# Nanobody mutations at the interface with a Spo0A homolog

The target is a stage 0 sporulation protein A homolog from Bacillota, possibly a single domain of it: MNINEMTVLICDDSMFARKKLSMSISGFGVKAVYEAADGEEAVSKYKEFKPDVVFMDIIMPKVTGIEALKQIIAEDPDAKVIMASSVGTQSHLKDALKSGAVDFLQKPIADNDALNVLENVAKGVL

The starting binder is a nanobody: DVQLVESGGGLVQPGGSLRLSCAASESLLEFLPLAWYRQGPGEQRELVAVINPGGSTKYADSVKGRFTISRDNAKNMVYLLMSNLRPEDTAVYYCNRPVQNPWGQGTQVTVSS

Modelled complex:
């Protein structure tokens, strides 16, 4: 598939980080970008929109990113979830990967890394 | 950071076989997608093969049926078995994560009569 056919969900409780990544991803020319500010919203939006790629922060209020990941994978085993990790969340990466996350990126997510993820999903590499 | 070291390259005749190895420094390897890439003389680096944690694989059309990517999680190793080699397979081969990671030195494969 092409990047302009892709839809992306960005899940981060930081409005600044979420909007910054959303702007970058929109700038790559994707079909749509959806946002979630907590894990409960992330699961709801995944079910509604079935995005091609999810960027998921590990720590979020209400439902954590790892719990949201588990619910999304249970609904769709083929979901492409990339975890967003910070220095304080590295201990959770193994659990996320075991739970079905495709891979992880260090926050703040650089534009080049986000684009590389989208390109690899579009090519079927991920 | 996951450190990845390529080895096993060499000079081989057309039609020959060679097995490349990729050694990882971390036990997280079994949970990560890994890929082989190659860069021929004057060419851009291109994807050759990928193996995902569940064992699913994908290959470039130019190598399908000739190359096999595999994984040994107990040894933290990924392999590329190359069969029926052709001169156009001549390149430096790199092992890396599809989600950006620093590139290693690679391992040179030369297919020449």
């Amino acid at each position: 598939m092409n990047i302009n056919e892709m839809t992306v969900l960005i899940c981060d409780d930081s409005m600044f980080a979420r909007k910054k990544l959303s702007m970058s991803i929109s700038g790559f020319g994707v079909k749509a970008v959806y946002e979630a500010a907590d894990g409960e919203e992330a699961v709801s939006k995944y079910k509604e929109f079935k995005p091609d790629v999810v960027f998921m922060d590990i720590i979020m209020p209400k439902v954590t990113g790892i719990e949201a990941l588990k619910q999304i994978i249970a609904e769709d085993p083929d979901a492409k979830v990339i975890m967003a990790s910070s220095v304080g969340t590295q201990s959770h990466l193994k659990d996320a990967l075991k739970s079905g996350a495709v891979d992880f990126l260090q926050k703040p997510i650089a534009d080049n890394d986000a684009l590389n993820v989208l390109e690899n999903v579009a090519k079927g590499v991920l | 950071d996951v450190q990845l070291v390529e080895s096993g390259g060499g000079l081989v005749q057309p039609g020959g076989s060679l097995r490349l190895s990729c050694a990882a420094s971390e036990s997280l390897l079994e949970f990560l997608p890994l890929a082989w890439y190659r860069q021929g003389p004057g060419e851009q680096r291109e994807l050759v093969a990928v193996i995902n944690p569940g064992g699913s694989t994908k290959y470039a059309d130019s190598v399908k049926g000739r190359f096999t990517i595999s994984r040994d999680n107990a040894k933290n190793m990924v392999y590329l078995l190359m069969s029926n080699l052709r001169p156009e397979d001549t390149a430096v081969y790199y092992c890396n994560r599809p989600v950006q990671n620093p590139w290693g030195q690679g391992t040179q494969v030369t297919v020449s009569s």

The site spans a helical patch (target K94, L97 and K98), a strand (target D103 to Q106) and the last helix with its tail (target N112 to L126). Numbering is sequential along each chain, not an antibody scheme, and residues belong to the binder unless labelled as the target's. Every structure and effect reported here is computed, and none is measured.

## CDR3 position 99 and CDR1

For V99H, the model expects binding to fall sharply. In the starting design, V99 of CDR3 nestles among target D103, L105 and V117. The variant cannot be placed reliably, but a larger, more polar ring plausibly suits this partly hydrophobic recess poorly.

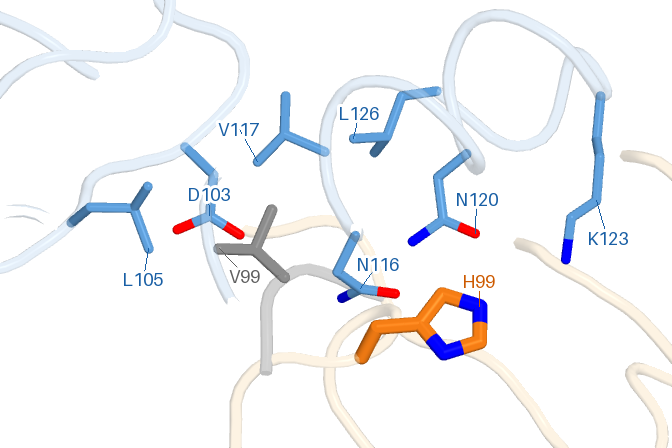
V99H is overlaid on the earlier design's pose near target D103, L105 and V117, with the old side chain gray, the new one orange and target residues blue. In every panel, a dashed line is a polar contact in that particular model; the text goes by what most predictions agree on, which may be fewer bonds.

Carrying L32S and V99Y, the binder is predicted to be much weaker than the running best. L32 in CDR1 ordinarily rests against target L97 and F104. Serine removes that nonpolar surface while tyrosine adds bulk at 99. With no dependable pose, the two effects cannot be separated.

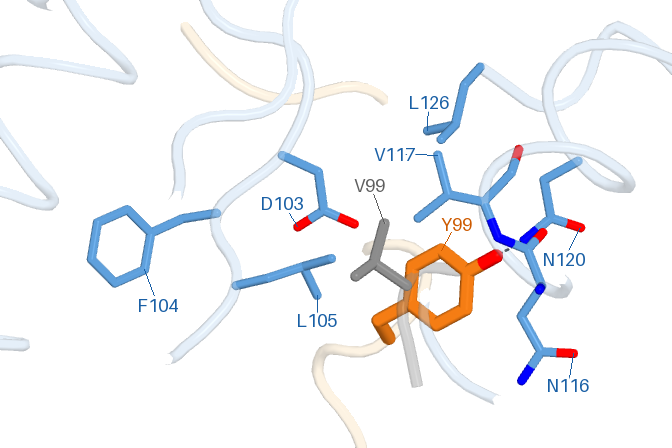
V99Y is shown with target D103, L105 and V117.

If the binder takes on F31Y and V99M, its engagement with the target is expected to be impaired. F31 in CDR1 lies across target K94, L97 and K98. Tyrosine adds a hydroxyl there, and methionine replaces the compact valine with a long, flexible chain. The pose is uncertain, and either mutation could be responsible.

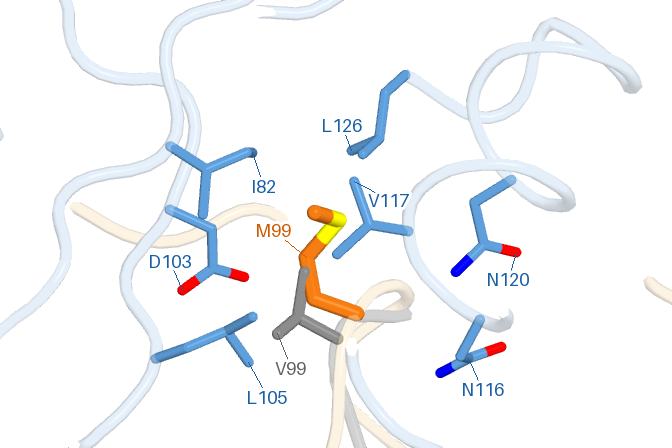
V99M is shown with target I82, L105 and V117.

## CDR1 and CDR3 beside the last helix and tail

The variant with L34I and N101S is predicted to bind more tightly than the running best. Position 34 in CDR1 has no steady target contact with either side chain. N101 in CDR3 has none either, whereas the smaller serine grazes target N112, D113 and N116. In CDR2, the hydrogen bond from K58 moves from the backbone of target K123 to that of G124, and P98 loses its backbone bond to target N116. These shifts neither explain the gain clearly nor assign it to one mutation. Both are carried forward.

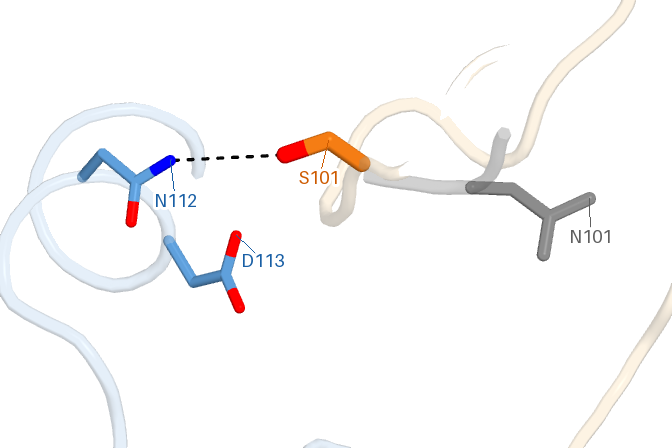
N101S is shown with target N112 and D113.

After P98S, the binder is predicted to hold the target far more loosely. P98 in CDR3 leans on target V125 and L126, and its backbone hydrogen-bonds to target N120. Serine yields no reliable pose, perhaps because it gives up both the nonpolar ring and its restraint on the loop.

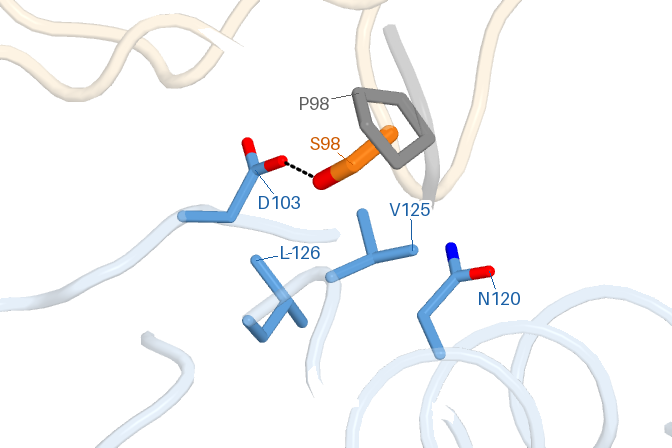
P98S is shown with target N120, V125 and L126.

L32N with V99M is likely highly detrimental to binding, according to the prediction. Asparagine puts a polar amide where leucine meets target L97, D103 and F104, and methionine again replaces the valine beside target L105 and V117. No pose is trustworthy. Both variants with a polar residue at 32 fare badly, but each also alters 99.

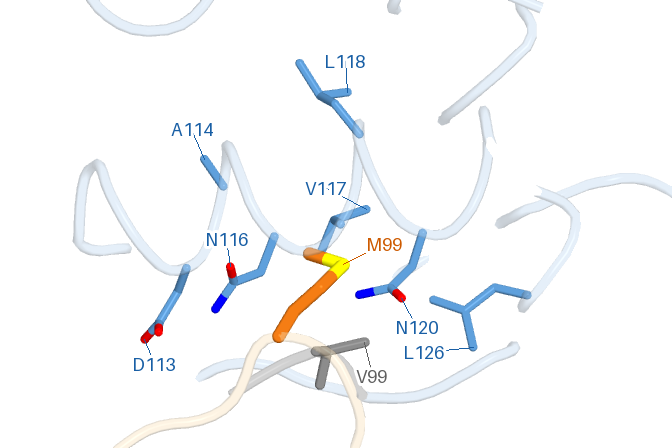
V99M is overlaid on the earlier design's pose near target N116, V117 and N120.

For P33I, the model expects binding to rise. P33 in CDR1 contacts target D103 and L126, while isoleucine keeps only L126. Nearby, L28 gains target L97 and V99 gains target L126, although L32 loses target F104 and K58 lies less closely against target G124. A larger hydrophobic side chain or a freer backbone may help the loops settle around the tail. P33I joins the running best.

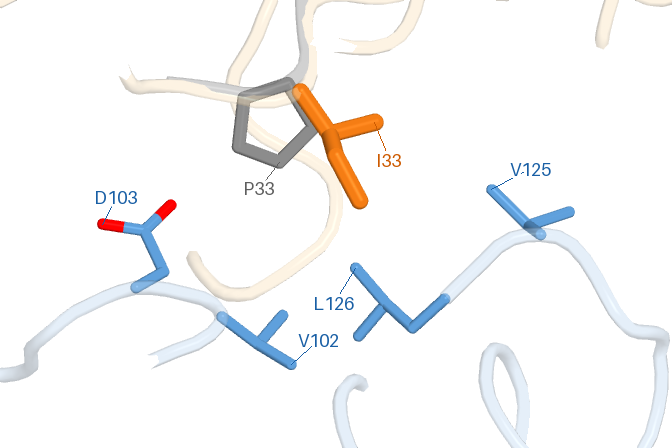
P33I is shown with target D103, V125 and L126.

Carrying P98L, the binder is modelled as weaker than the running best. Leucine retains target V125 and L126 and the backbone bond to target N120, and adds one to target N116. R97 also draws closer to target D103. However, proline's snug fit against target N120 is lost, as is contact between L28 and target F104. Hydrophobicity alone appears insufficient at 98, suggesting that proline's shape matters.

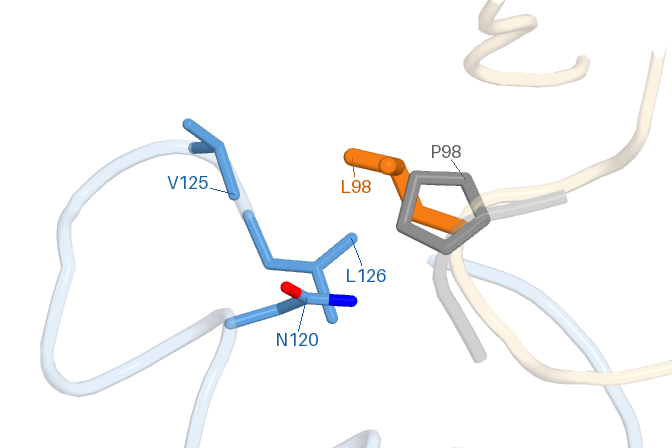
P98L is shown with target N120, V125 and L126.

## The rim at CDR1 and CDR2

If the binder takes on E26Q, its engagement is expected to be preserved. E26 in CDR1 has no lasting target contact, and the neutral glutamine only brushes target Q90. The charge seems unimportant at this peripheral position, and E26 stays.

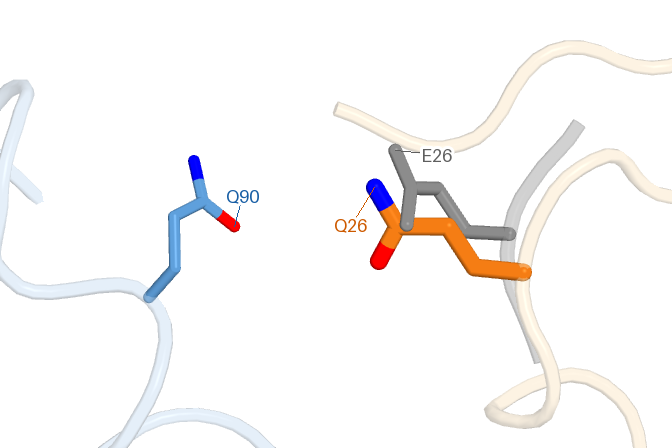
E26Q is shown with target Q90.

K58I is probably indistinguishable from the running best in predicted binding. Isoleucine cannot make lysine's hydrogen bond to the backbone of target G124 and merely skims that residue. The bond apparently contributes little, as is common for exposed ones. K58 is retained.

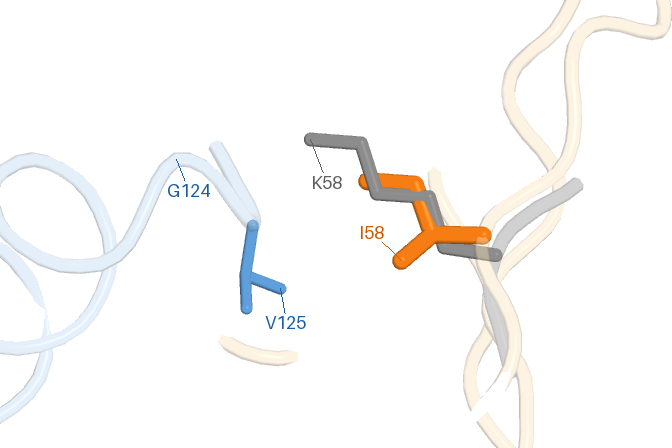
K58I is shown with target G124 and V125.

## The hydrophobic contacts of CDR3 and CDR1

After P98Y, the binder is expected to hold the target more loosely. Tyrosine keeps proline's partners, reaches target I82 and V102, and hydrogen-bonds to the backbone of target V121. V99 gains target I82, and Q100 gains target N116 and N120. Against this, L28 loses target L97, V99 loses target L126, and S101 loses a backbone bond to target D113. The added contacts may come at the cost of the loop shape that proline supports.

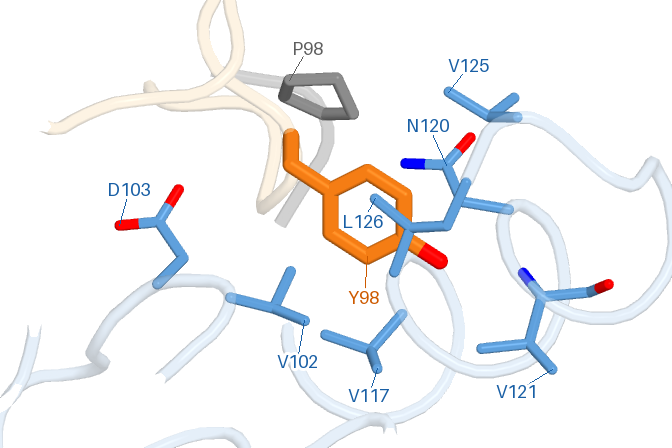
P98Y is shown with target V102, N120, V121, V125 and L126.

L28A with V99N is predicted to be highly detrimental to binding. Alanine gives up the contacts that L28 in CDR1 makes with target K94, L97 and F104. N99 hydrogen-bonds to target D103 and N120 and still meets target V117, but loses target L105 and L126. S27 gains a hydrogen bond to target K94, while S101 loses its backbone bond to target D113. The new polar contacts seem a poor exchange for hydrophobic ones, though neither mutation is isolated.

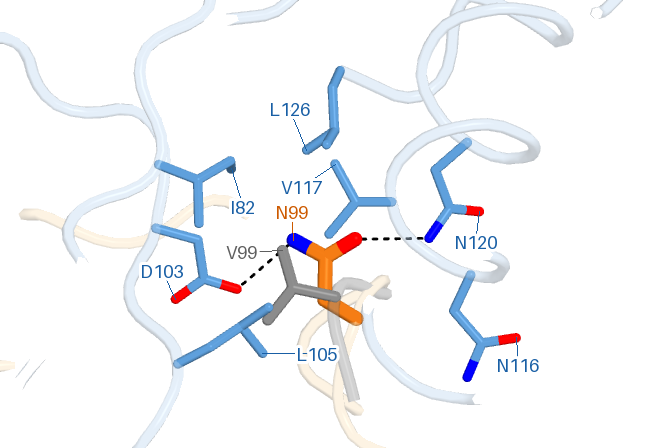
V99N is shown with target D103, L105, V117 and N120.

For I33F, the model expects binding to hold. Phenylalanine extends the contact from target L126 to target V102 and V125, while L28 loses target F104 and V99 loses target L126. The changes may cancel, and either large hydrophobic residue seems acceptable. I33 remains.

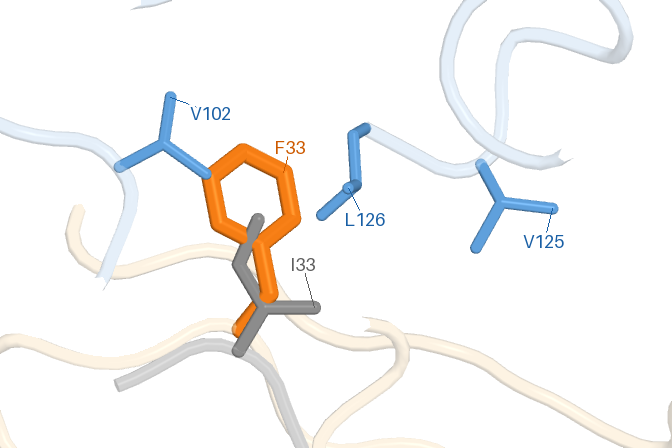
I33F is shown with target V102, V125 and L126.

Carrying F31A, the binder is computed to be weaker than the running best. Alanine still touches target L97 but no longer reaches target K94 or K98. Lysine side chains have long nonpolar stems, and the aromatic ring presumably helps by covering them.

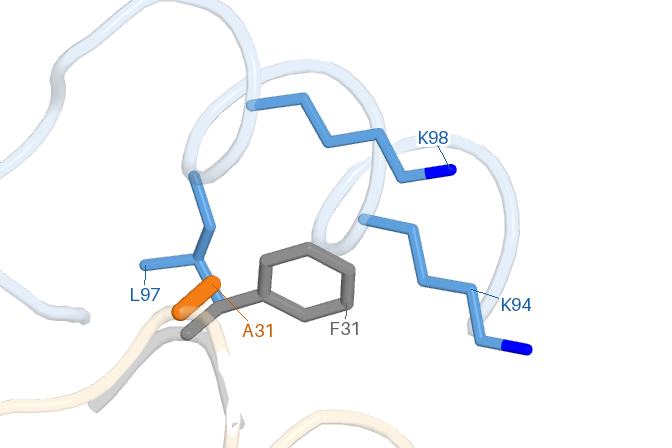
F31A is shown with target K94, L97 and K98.

## The polar contacts of CDR3

If the binder takes on R97H, its engagement is expected to be severely impaired. R97 forms a salt bridge with target D103 and a hydrogen bond to the backbone of target F104. Histidine is shorter and mostly uncharged, so it probably cannot replace these links to the strand. The model finds no convincing pose.

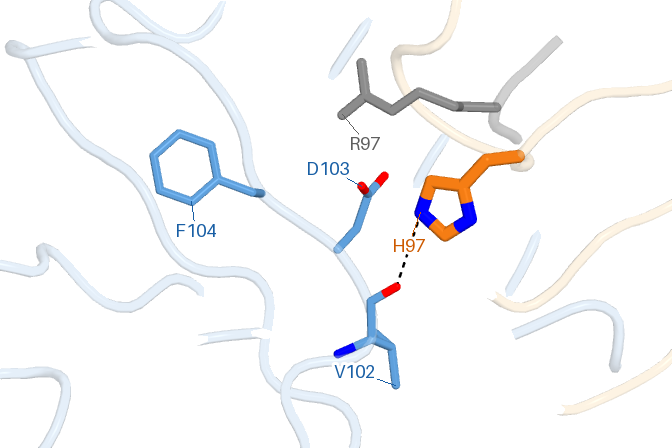
R97H is shown with target D103 and F104.

The S101Q variant is predicted to bind about as well as the running best. Serine hydrogen-bonds to target N116 and, through its backbone, to target D113. Glutamine makes only glancing contact with target D113, and L28 loses target F104. These bonds appear dispensable, but the variant offers no gain and S101 stays.

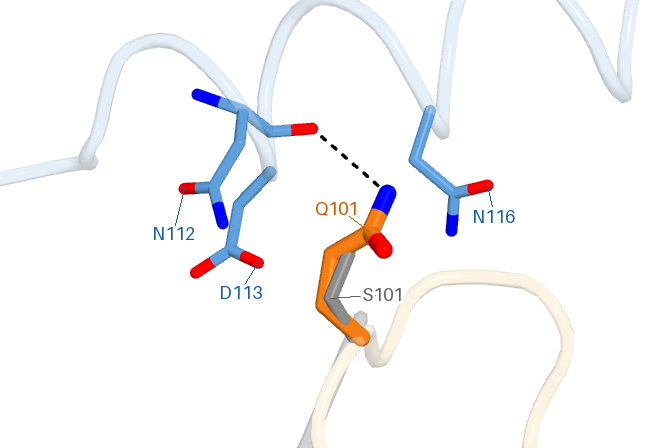
S101Q is shown with target N112, D113 and N116.

After Q100R, the binder is predicted to hold the target more tightly. Glutamine only grazes target D113 and N116. Arginine forms a salt bridge with target D113, lies along target L105 and hydrogen-bonds through its backbone to target N116, while S101 settles against target N112. Its long stem and positive tip plausibly match this pairing of a hydrophobic and an acidic residue. Q100R is carried forward.

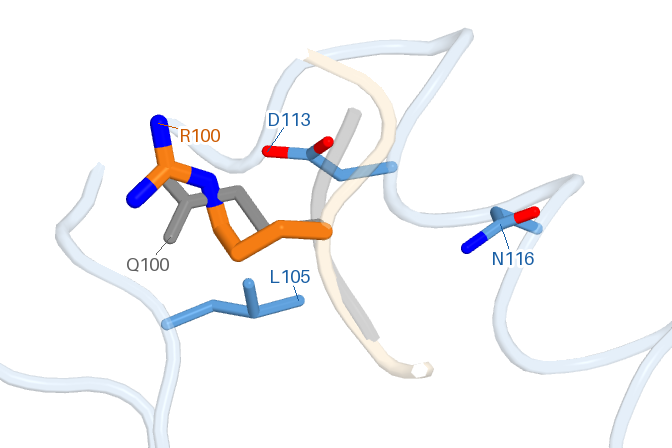
Q100R is shown with target L105, D113 and N116.

## The complete interface

The best design carries P33I, L34I, Q100R and N101S: DVQLVESGGGLVQPGGSLRLSCAASESLLEFLIIAWYRQGPGEQRELVAVINPGGSTKYADSVKGRFTISRDNAKNMVYLLMSNLRPEDTAVYYCNRPVRSPWGQGTQVTVSS

It is predicted to bind far better than the starting design, and the modelled interface is moderately confident.

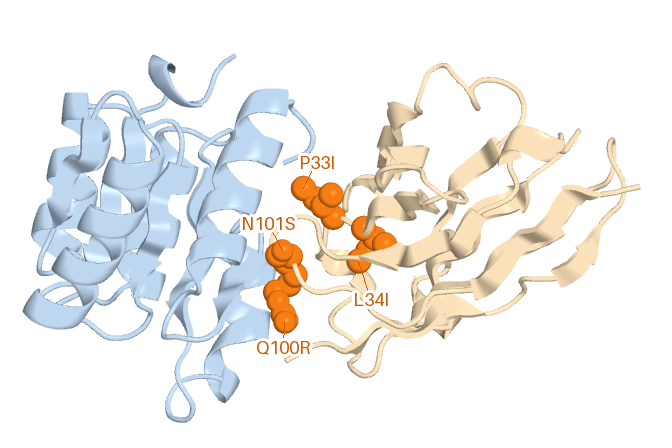
The whole final complex is shown with the target pale blue, the binder pale orange and the side chains that differ from the start as orange spheres.

## What the predictions favor

The predictions favor an interface centered on CDR3. Arginines at 97 and 100 pair with target D103 and D113, respectively. Between them, proline at 98 fits against target N120, V125 and L126, and the compact valine at 99 sits among target L105, V117 and L126.

In CDR1, they favor an aromatic ring at 31 over target K94, L97 and K98, and isoleucine or phenylalanine at 33 against target L126. Leucines at 28 and 32 are worth keeping beside target L97, although they are altered only alongside 99. I34 and S101 help as a pair, while positions 26, 58 and 101 tolerate the alternatives tried.

The changes to avoid are replacing P98, shrinking F31, exchanging R97 for histidine, and placing a bulkier or polar residue at 99. Additional contacts do not improve predicted binding reliably when they displace existing hydrophobic ones.